Shaping a minibinder against a DUF6285 domain

The site on this target, a DUF6285 domain-containing protein from Novosphingobium, poses a mixed chemical problem. Its helices expose nonpolar side chains among charged ones, so a binder must cover greasy surface while giving any charge it buries a partner. All structures and binding effects here are evaluated by computer, and none is measured.

Target sequence: MMCDPTMSELLQAVSEWLGDFDNSAGSYERRIARNALEIVRREHALGGEAQARAGERLRMLLGREGAAAELETALATAIREGRIAYHDPRLRDHLRRWALDCLAIDQPHYIHGLKS

Starting binder, 74 residues: MKRETLGQLHDEVVAEYNSGKITAAEFYEGLDRVKRELEKLGFSESALKIYDFIRRRLAPAYIVLFDFGDPRRR

Here is the predicted structure of the unmutated complex.
Amino acid sequence: MMCDPTMSELLQAVSEWLGDFDNSAGSYERRIARNALEIVRREHALGGEAQARAGERLRMLLGREGAAAELETALATAIREGRIAYHDPRLRDHLRRWALDCLAIDQPHYIHGLKS
Amino acid sequence: MKRETLGQLHDEVVAEYNSGKITAAEFYEGLDRVKRELEKLGFSESALKIYDFIRRRLAPAYIVLFDFGDPRRR
């Protein structure tokens, strides 16, 4: 389960900012760049387990084996082709759990009161 | 500085969303307004790209939570 933009894309964007711009501007640009780096750090720490959980749910949902990335592609195809209904409760549960895992990486302050 | 005031605008949009005061659509609109203000003040293209990348990562998760199961959308 790779988020878009990826860790590499976030790192490249921060590298470009450091290399191409005089950052004598205020603290907000630095905070934006730091936030991107913190997202990468948290994804490095948390992403493996999030991918493992997503893969387990997807294997059950799709009835097949595979790595999480392969299963995400298969899920997208199955939804597009109508093999999994939009309102399928297993799809909705997967998407909700995926969203919470993404927010734990991308903006943990938000999920502070939502974790159950 | 004026840029720090814009940082407070970003934090306020996030805080309103985190507290449930605004919807996902209002959150996206709020962040887009912050981006437009950053452009007006001459923030670098590379900083705006980082901001846009962060926004793009956040958006799908917020939409799923609000559209599919967040109690605040009931």
């Amino acid at each position: 389960m790779m988020c878009d933009p990826t860790m590499s894309e976030l790192l490249q964007a921060v590298s470009e900012w450091l290399g191409d711009f005089d950052n004598s501007a205020g603290s907000y640009e630095r905070r934006i760049a730091r936030n991107a780096l913190e997202i990468v750090r948290r994804e490095h720490a948390l992403g493996g387990e999030a991918q493992a959980r997503a893969g387990e749910r997807l294997r059950m949902l799709l009835g097949r084996e595979g790595a999480a990335a392969e299963l995400e592609t298969a899920l997208a195809t199955a939804i597009r082709e109508g093999r999994i209904a939009y309102h399928d409760p297993r799809l909705r549960d997967h998407l909700r759990r995926w969203a919470l895992d993404c927010l734990a990486i991308d903006q943990p302050h938000y999920i502070h009161g939502l974790k159950s | 500085m004026k840029r720090e005031t814009l940082g407070q605008l970003h934090d306020e949009v996030v805080a309103e969303y985190n507290s449930g005061k605004i919807t996902a659509a209002e959150f996206y609109e709020g962040l887009d307004r912050v981006k437009r203000e950053l452009e007006k003040l001459g923030f670098s293209e590379s900083a705006l790209k980082i901001y846009d990348f962060i926004r793009r990562r956040l958006a799908p998760a917020y939409i799923v939570l609000f559209d599919f199961g967040d109690p605040r959308r009931r």

The binder's third helix lies along the site, with help from its first two helices and its loops. Every edit is to the binder, and each trial is compared with the reference, the best design so far, initially the starting one.

Trial 1 changes His10 to Ser, Phe53 to Ala, Tyr62 to Leu and Phe68 to Val. Predicted binding is about the same, and the reference stays. Ser10 leaves target Tyr28, Ala53 keeps only target Pro5, Leu62 only target Leu103, and Val68 loses target Tyr86. Binder Phe66 gains target Leu114, but the contacts hardly explain why so much trimming is tolerated.

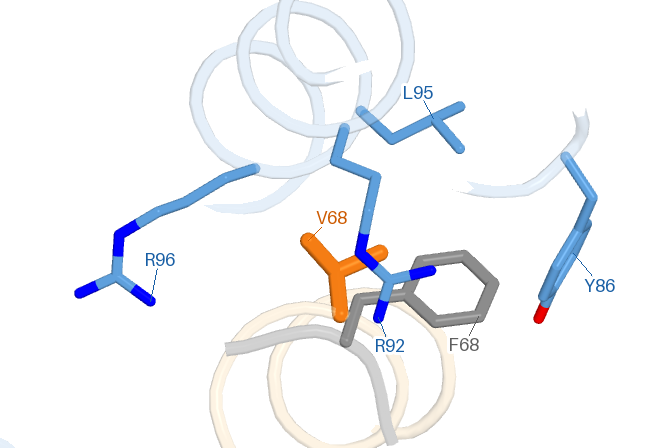
Phe68 to Val near target Tyr86, Arg92 and Leu95, with the old side chain gray, the new one orange and target residues blue. Dashes in these pictures mark polar contacts in a single prediction; some don't hold up in repeat predictions, and the text doesn't count them.

Trial 2 changes Arg3 to Asn, Lys49 to Leu, Ile50 to Leu and Arg57 to Gln. In simulations the variant binds far less favorably, with no reliable placement. In the reference, Lys49 pairs with target Glu16, Ile50 nestles between target Trp17 and Ile32, and Arg57 forms salt bridges with target Glu43 and Asp106. Losing either positive charge, or reshaping position 50, could be responsible.

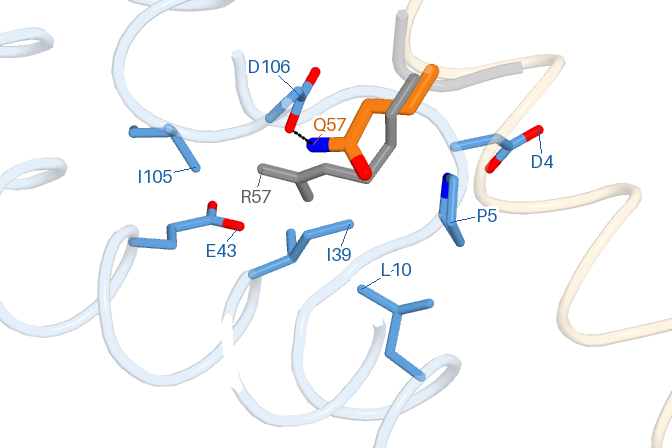
Arg57 to Gln near target Glu43 and Asp106.

Trial 3 changes Ile50 to Met, Arg56 to Tyr and Arg57 to Ile. These edits sharply weaken predicted affinity and leave the complex uncertain. The neighboring arginines on the third helix serve target Asp4, Glu43 and Asp106, and neutral replacements cannot form those salt bridges. The flexible Met50 may also contribute.

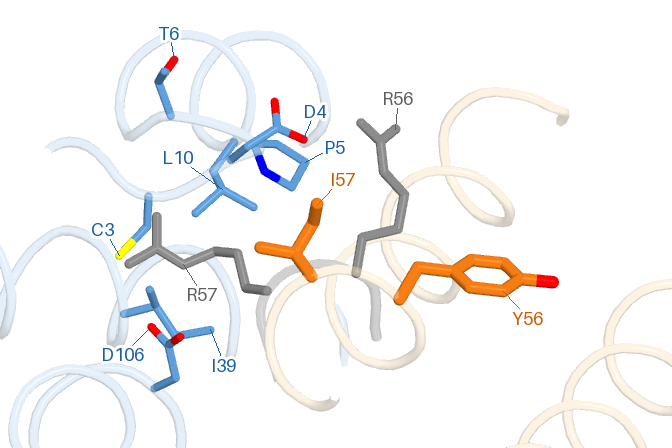
Arg57 to Ile and Arg56 to Tyr, laid onto the earlier design's pose, near target Asp4, Pro5 and Asp106.

Trial 4 changes Asp11 to Leu, Arg57 to Met, Phe66 to Leu and Phe68 to Met. This is expected to lower affinity greatly, and no dependable pose emerges. Methionine can mimic arginine's nonpolar stem against target Leu10 and Ile39, but not its charged tip. Leu11 also forfeits a salt bridge with target Arg31.

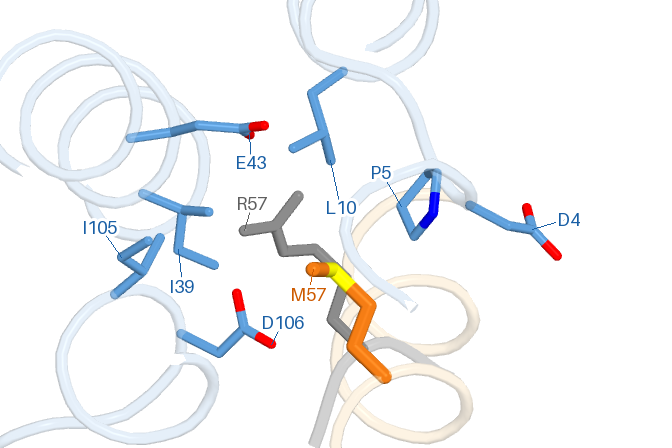
Arg57 to Met among target Leu10, Ile39, Glu43 and Asp106.

Trial 5 changes Leu38 to Ala, Phe43 to Leu, Arg57 to Pro and Phe68 to Val. Predicted binding is far weaker, again without a trustworthy pose. Proline removes the charge and tends to disrupt a helix, while the edits at 38 and 43 shrink the side chains covering target Tyr28.

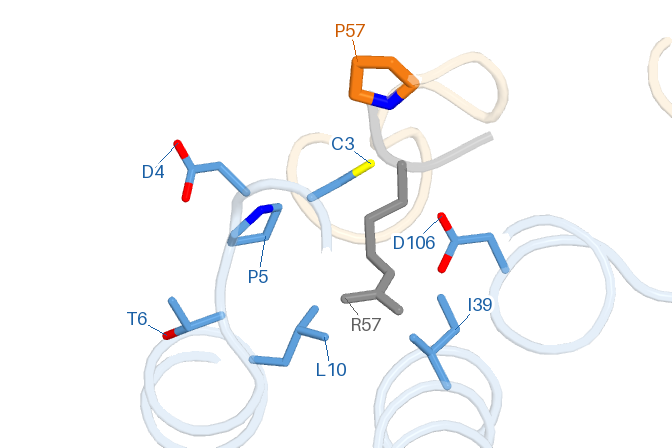
Arg57 to Pro near target Pro5, Leu10 and Asp106.

Trial 6 changes Arg3 to Met, Phe53 to Leu and Ile54 to Leu. The modelled variant binds less favorably than the reference. Position 3 only grazes the target either way. Leu53 loses target Glu9 and Ala13, and Leu54 keeps target Asn35 and Ala36 but loses Ile39. Thinner packing along the third helix is a plausible cause.

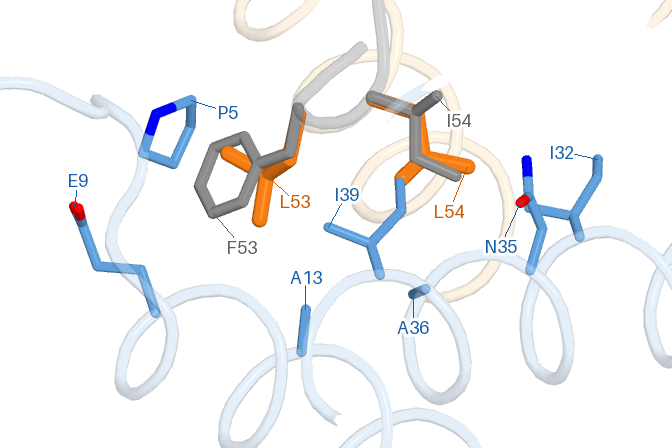
Phe53 to Leu and Ile54 to Leu facing target Pro5, Ala13, Ala36 and Ile39.

Trial 7 changes Glu4 to Ile, Arg57 to Lys and Tyr62 to Phe. Predicted affinity falls steeply, and the binder has no settled position. Glu4 has no steady contact to lose, and trial 1 tolerates losing Tyr62's hydrogen bond to target Gln107, so suspicion falls on Lys57. It keeps the charge, but probably cannot match arginine's broad tip, which reaches both acids and the backbone of target Pro5.

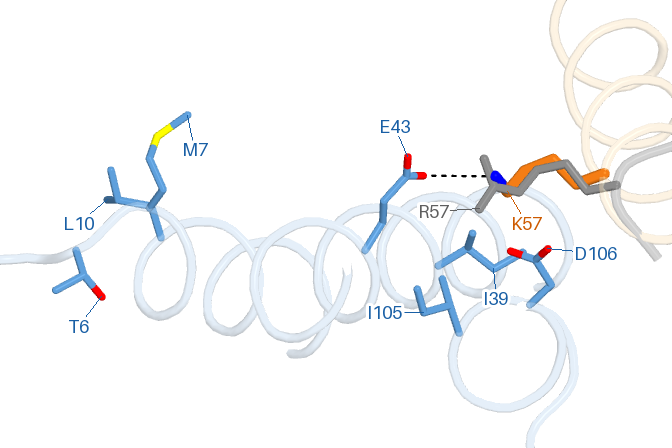
Arg57 to Lys near target Leu10, Glu43 and Asp106.

Trial 8 changes Arg3 to Lys, Phe43 to Met, Tyr62 to Leu and Gly69 to Ala. This is expected to raise affinity, and the variant becomes the reference. Met43, in a loop, retains target Tyr28 and Glu29 and adds Ile32, perhaps because it bends where a ring cannot. Leu62 covers target Leu103 and Tyr110 without the Gln107 hydrogen bond, Ala69 only brushes target Arg96, and Lys3 makes no lasting contact. No edit can be credited alone.

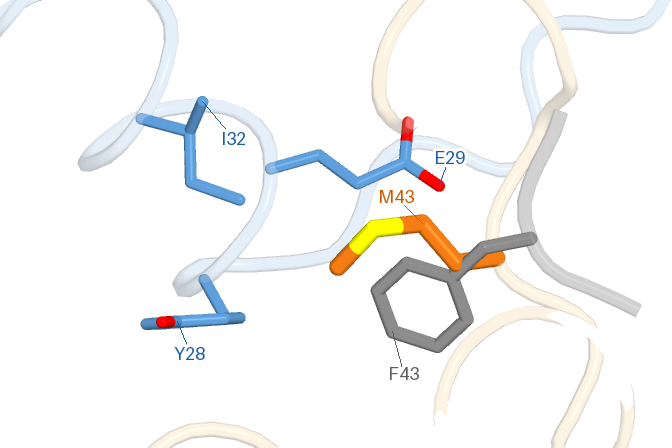
Phe43 to Met beside target Tyr28, Glu29 and Ile32.

Trial 9 changes Asn18 to Met, Glu39 to Lys and Ala47 to Gly. Predicted binding is stronger, and these edits are carried forward. Met18, on the first helix, lays a nonpolar chain against target Tyr110, while position 39 stays off the interface. Gly47 gives up packing against target Glu29, possibly letting the third helix settle closer, since binder Ile54 takes over target Ile32 from binder Tyr51.

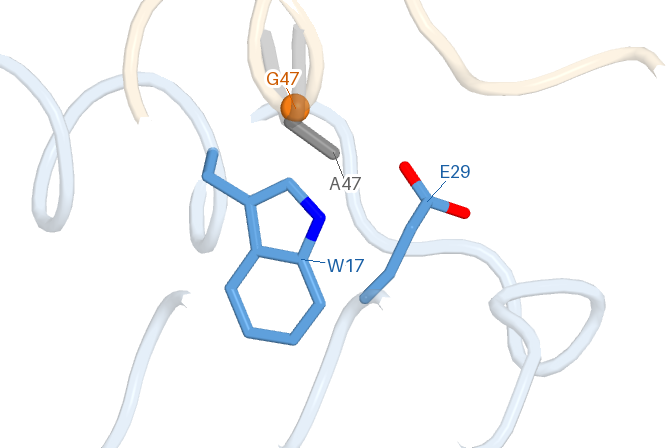
Ala47 to Gly beside target Trp17 and Glu29.

Trial 10 changes Lys39 to Glu, Gly47 to Ala, Phe53 to Ala and Leu62 to Tyr. In simulations the variant binds far less favorably. Ala47 regains target Glu29 and Tyr62 bonds to target Gln107, but Ala53 keeps only target Pro5, and binder Ile54 loses target Ile32. Ala53 is tolerated in trial 1, so the accompanying reversals probably matter.

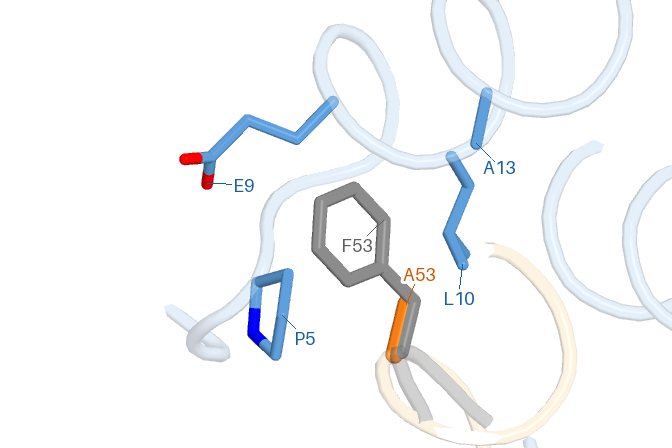
Phe53 to Ala facing target Pro5, Glu9, Leu10 and Ala13.

Trial 11 changes Asp11 to Glu, Asp32 to Asn, Phe53 to Leu and Pro60 to Lys. The edits improve predicted affinity, giving a new reference. The longer Glu11 reaches target Tyr110 and hydrogen-bonds to it. Lys60 barely meets target Asp4, though removing proline may steady the third helix, and Asn32 stays clear of the target. Leu53 loses target Ala13, as in trial 6, so that loss need not be costly.

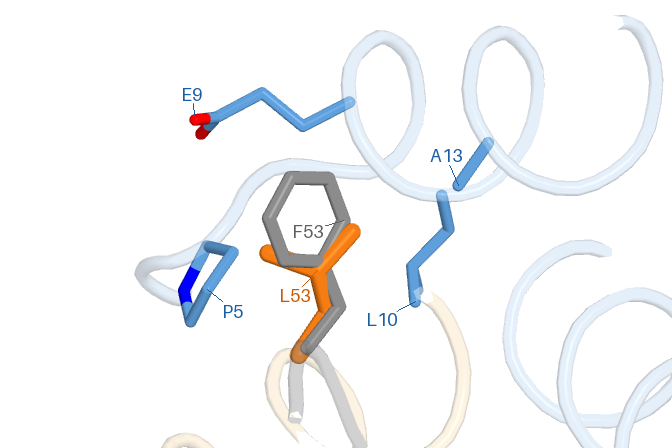
Phe53 to Leu facing target Pro5, Glu9, Leu10 and Ala13.

Trial 12 changes Ser44 to Pro, Ile50 to Arg, Arg56 to Phe and Arg74 to Ile. This is expected to lower affinity severely, and no credible pose is found. Arg50 would push a charge into the nonpolar patch of target Ala13, Val14, Trp17, Ile32 and Ala33. Pro44 cannot donate serine's hydrogen bonds to target Glu29. Either could outweigh the edits at 56, beside target Pro5, and 74, off the interface.

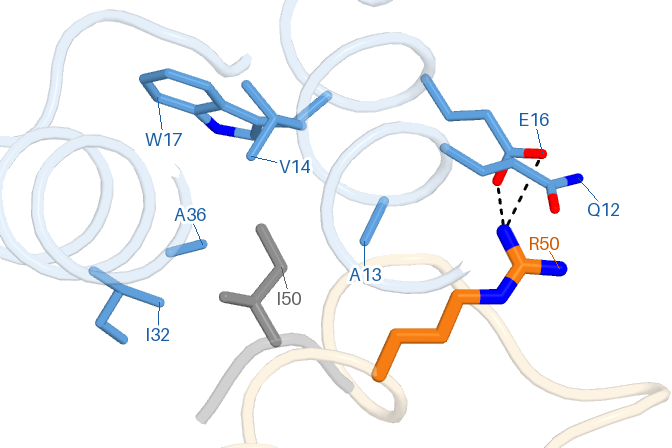
Ile50 to Arg among target Ala13, Val14, Trp17 and Ile32.

Trial 13 changes Leu53 to Met, Leu58 to Met, Leu65 to Trp and Phe68 to Tyr. Predicted binding is about the same, so the reference stays. Met53 adds target Ala13, Met58 adds target Gln107 and Trp65 adds target Leu114, while Tyr68 loses a backbone hydrogen bond to target Arg92. Extra contact brings no clear net gain.

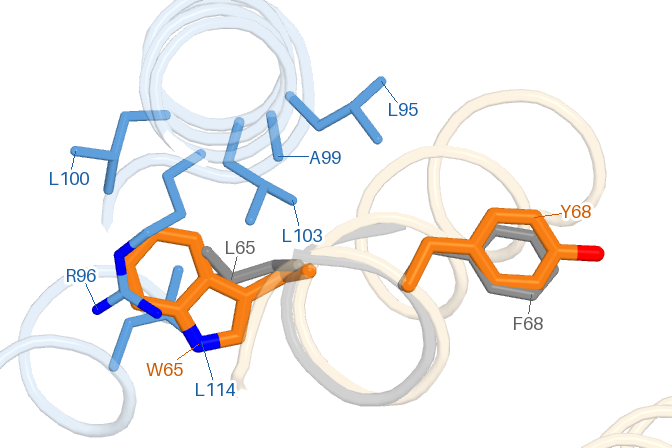
Leu65 to Trp and Phe68 to Tyr near target Leu95, Arg96, Leu100 and Leu114.

Trial 14 changes Tyr51 to Trp, Ile54 to Phe and Ala69 to Trp. The modelled variant binds less favorably. Trp51 still meets target Ile32, and Trp69 trades target Arg96 for Arg92. Phe54 keeps target Ile39 but loses Ile32, Asn35 and Ala36. Together with trial 6, this suggests that isoleucine's compact, branched shape suits that stretch.

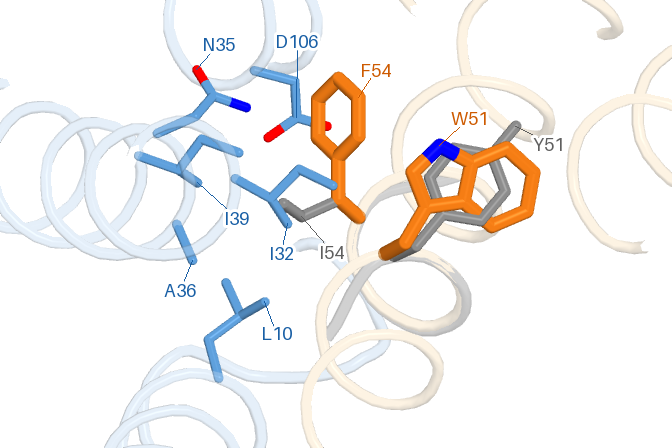
Ile54 to Phe and Tyr51 to Trp near target Ile32, Asn35, Ala36 and Ile39.

Trial 15 changes Arg57 to Glu, Leu62 to Ile, Ala69 to Gly and Arg74 to Lys. Predicted affinity drops drastically, leaving the placement in doubt. Glu57 would face target Glu43 and Asp106 with a like charge. That repulsion probably matters more than altered packing at 62, against target Leu103 and Tyr110, or at 69, against target Leu95 and Arg96.

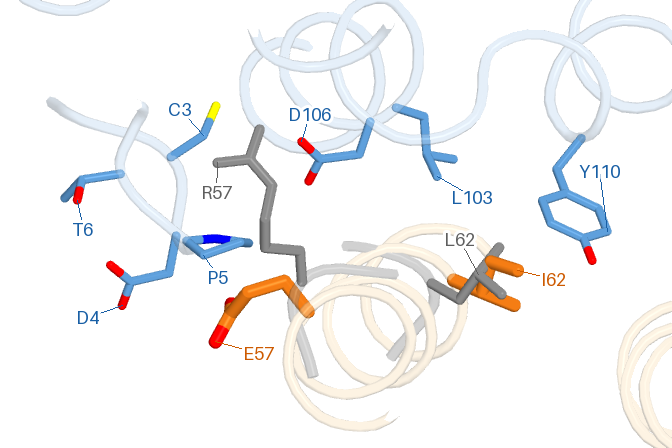
Arg57 to Glu and Leu62 to Ile near target Pro5, Leu103, Asp106 and Tyr110.

Trial 16 changes Glu11 to Phe, Ser44 to Asp and Phe68 to Tyr. This is expected to lower affinity. Phe11 loses the hydrogen bond to target Tyr110, and Asp44 exchanges its hold on target Glu29 for a like charge near target Asp20. Tyr68 meets target Tyr86 but loses the Arg92 bond. Since trial 13 tolerates Tyr68, the other edits are likelier causes.

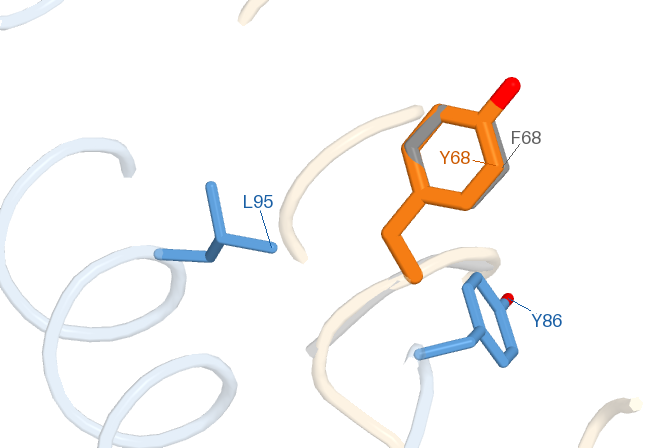
Phe68 to Tyr beside target Tyr86 and Leu95.

The best design comes from trial 11 and includes the edits of trials 8 and 9. It is predicted to bind far better than the start, with a confidently modelled interface.

Final binder: MKKETLGQLHEEVVAEYMSGKITAAEFYEGLNRVKRELKKLGMSESGLKIYDLIRRRLAKALIVLFDFADPRRR

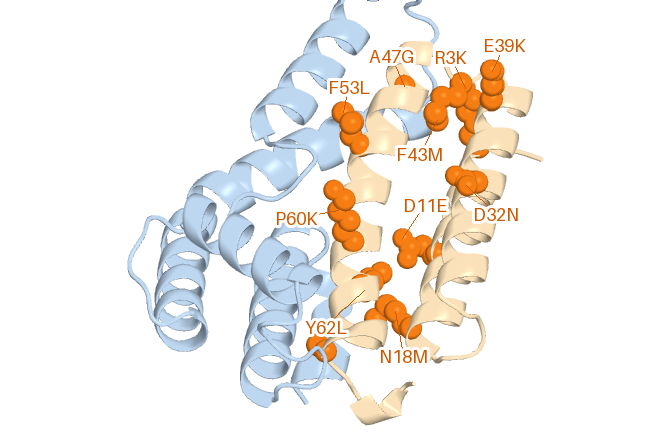
The final complex, with the target pale blue, the binder pale orange and side chains that differ from the start as orange spheres.

The predictions favor a binder anchored by its third helix. They most consistently favor Arg57, bridging target Glu43 and Asp106: every variant replacing it fares far worse, although always alongside other edits. They also favor isoleucine at 50, between target Trp17 and Ile32, and at 54, along target Ile32 to Ile39. Binder Leu62, Val64 and Leu65 supply nonpolar cover from target Leu95 to Tyr110, while positions 53 and 68 seem more forgiving.

Around this core, the favored combination has flexible Met43 at target Ile32, a small residue at 47, Ser44 bonding to target Glu29, Lys49 paired with target Glu16, and Glu11 and Met18 against target Tyr110. The predictions argue against charge at 50, acids at 44 or 57, proline in the binding helix, and bulk added merely to touch more surface.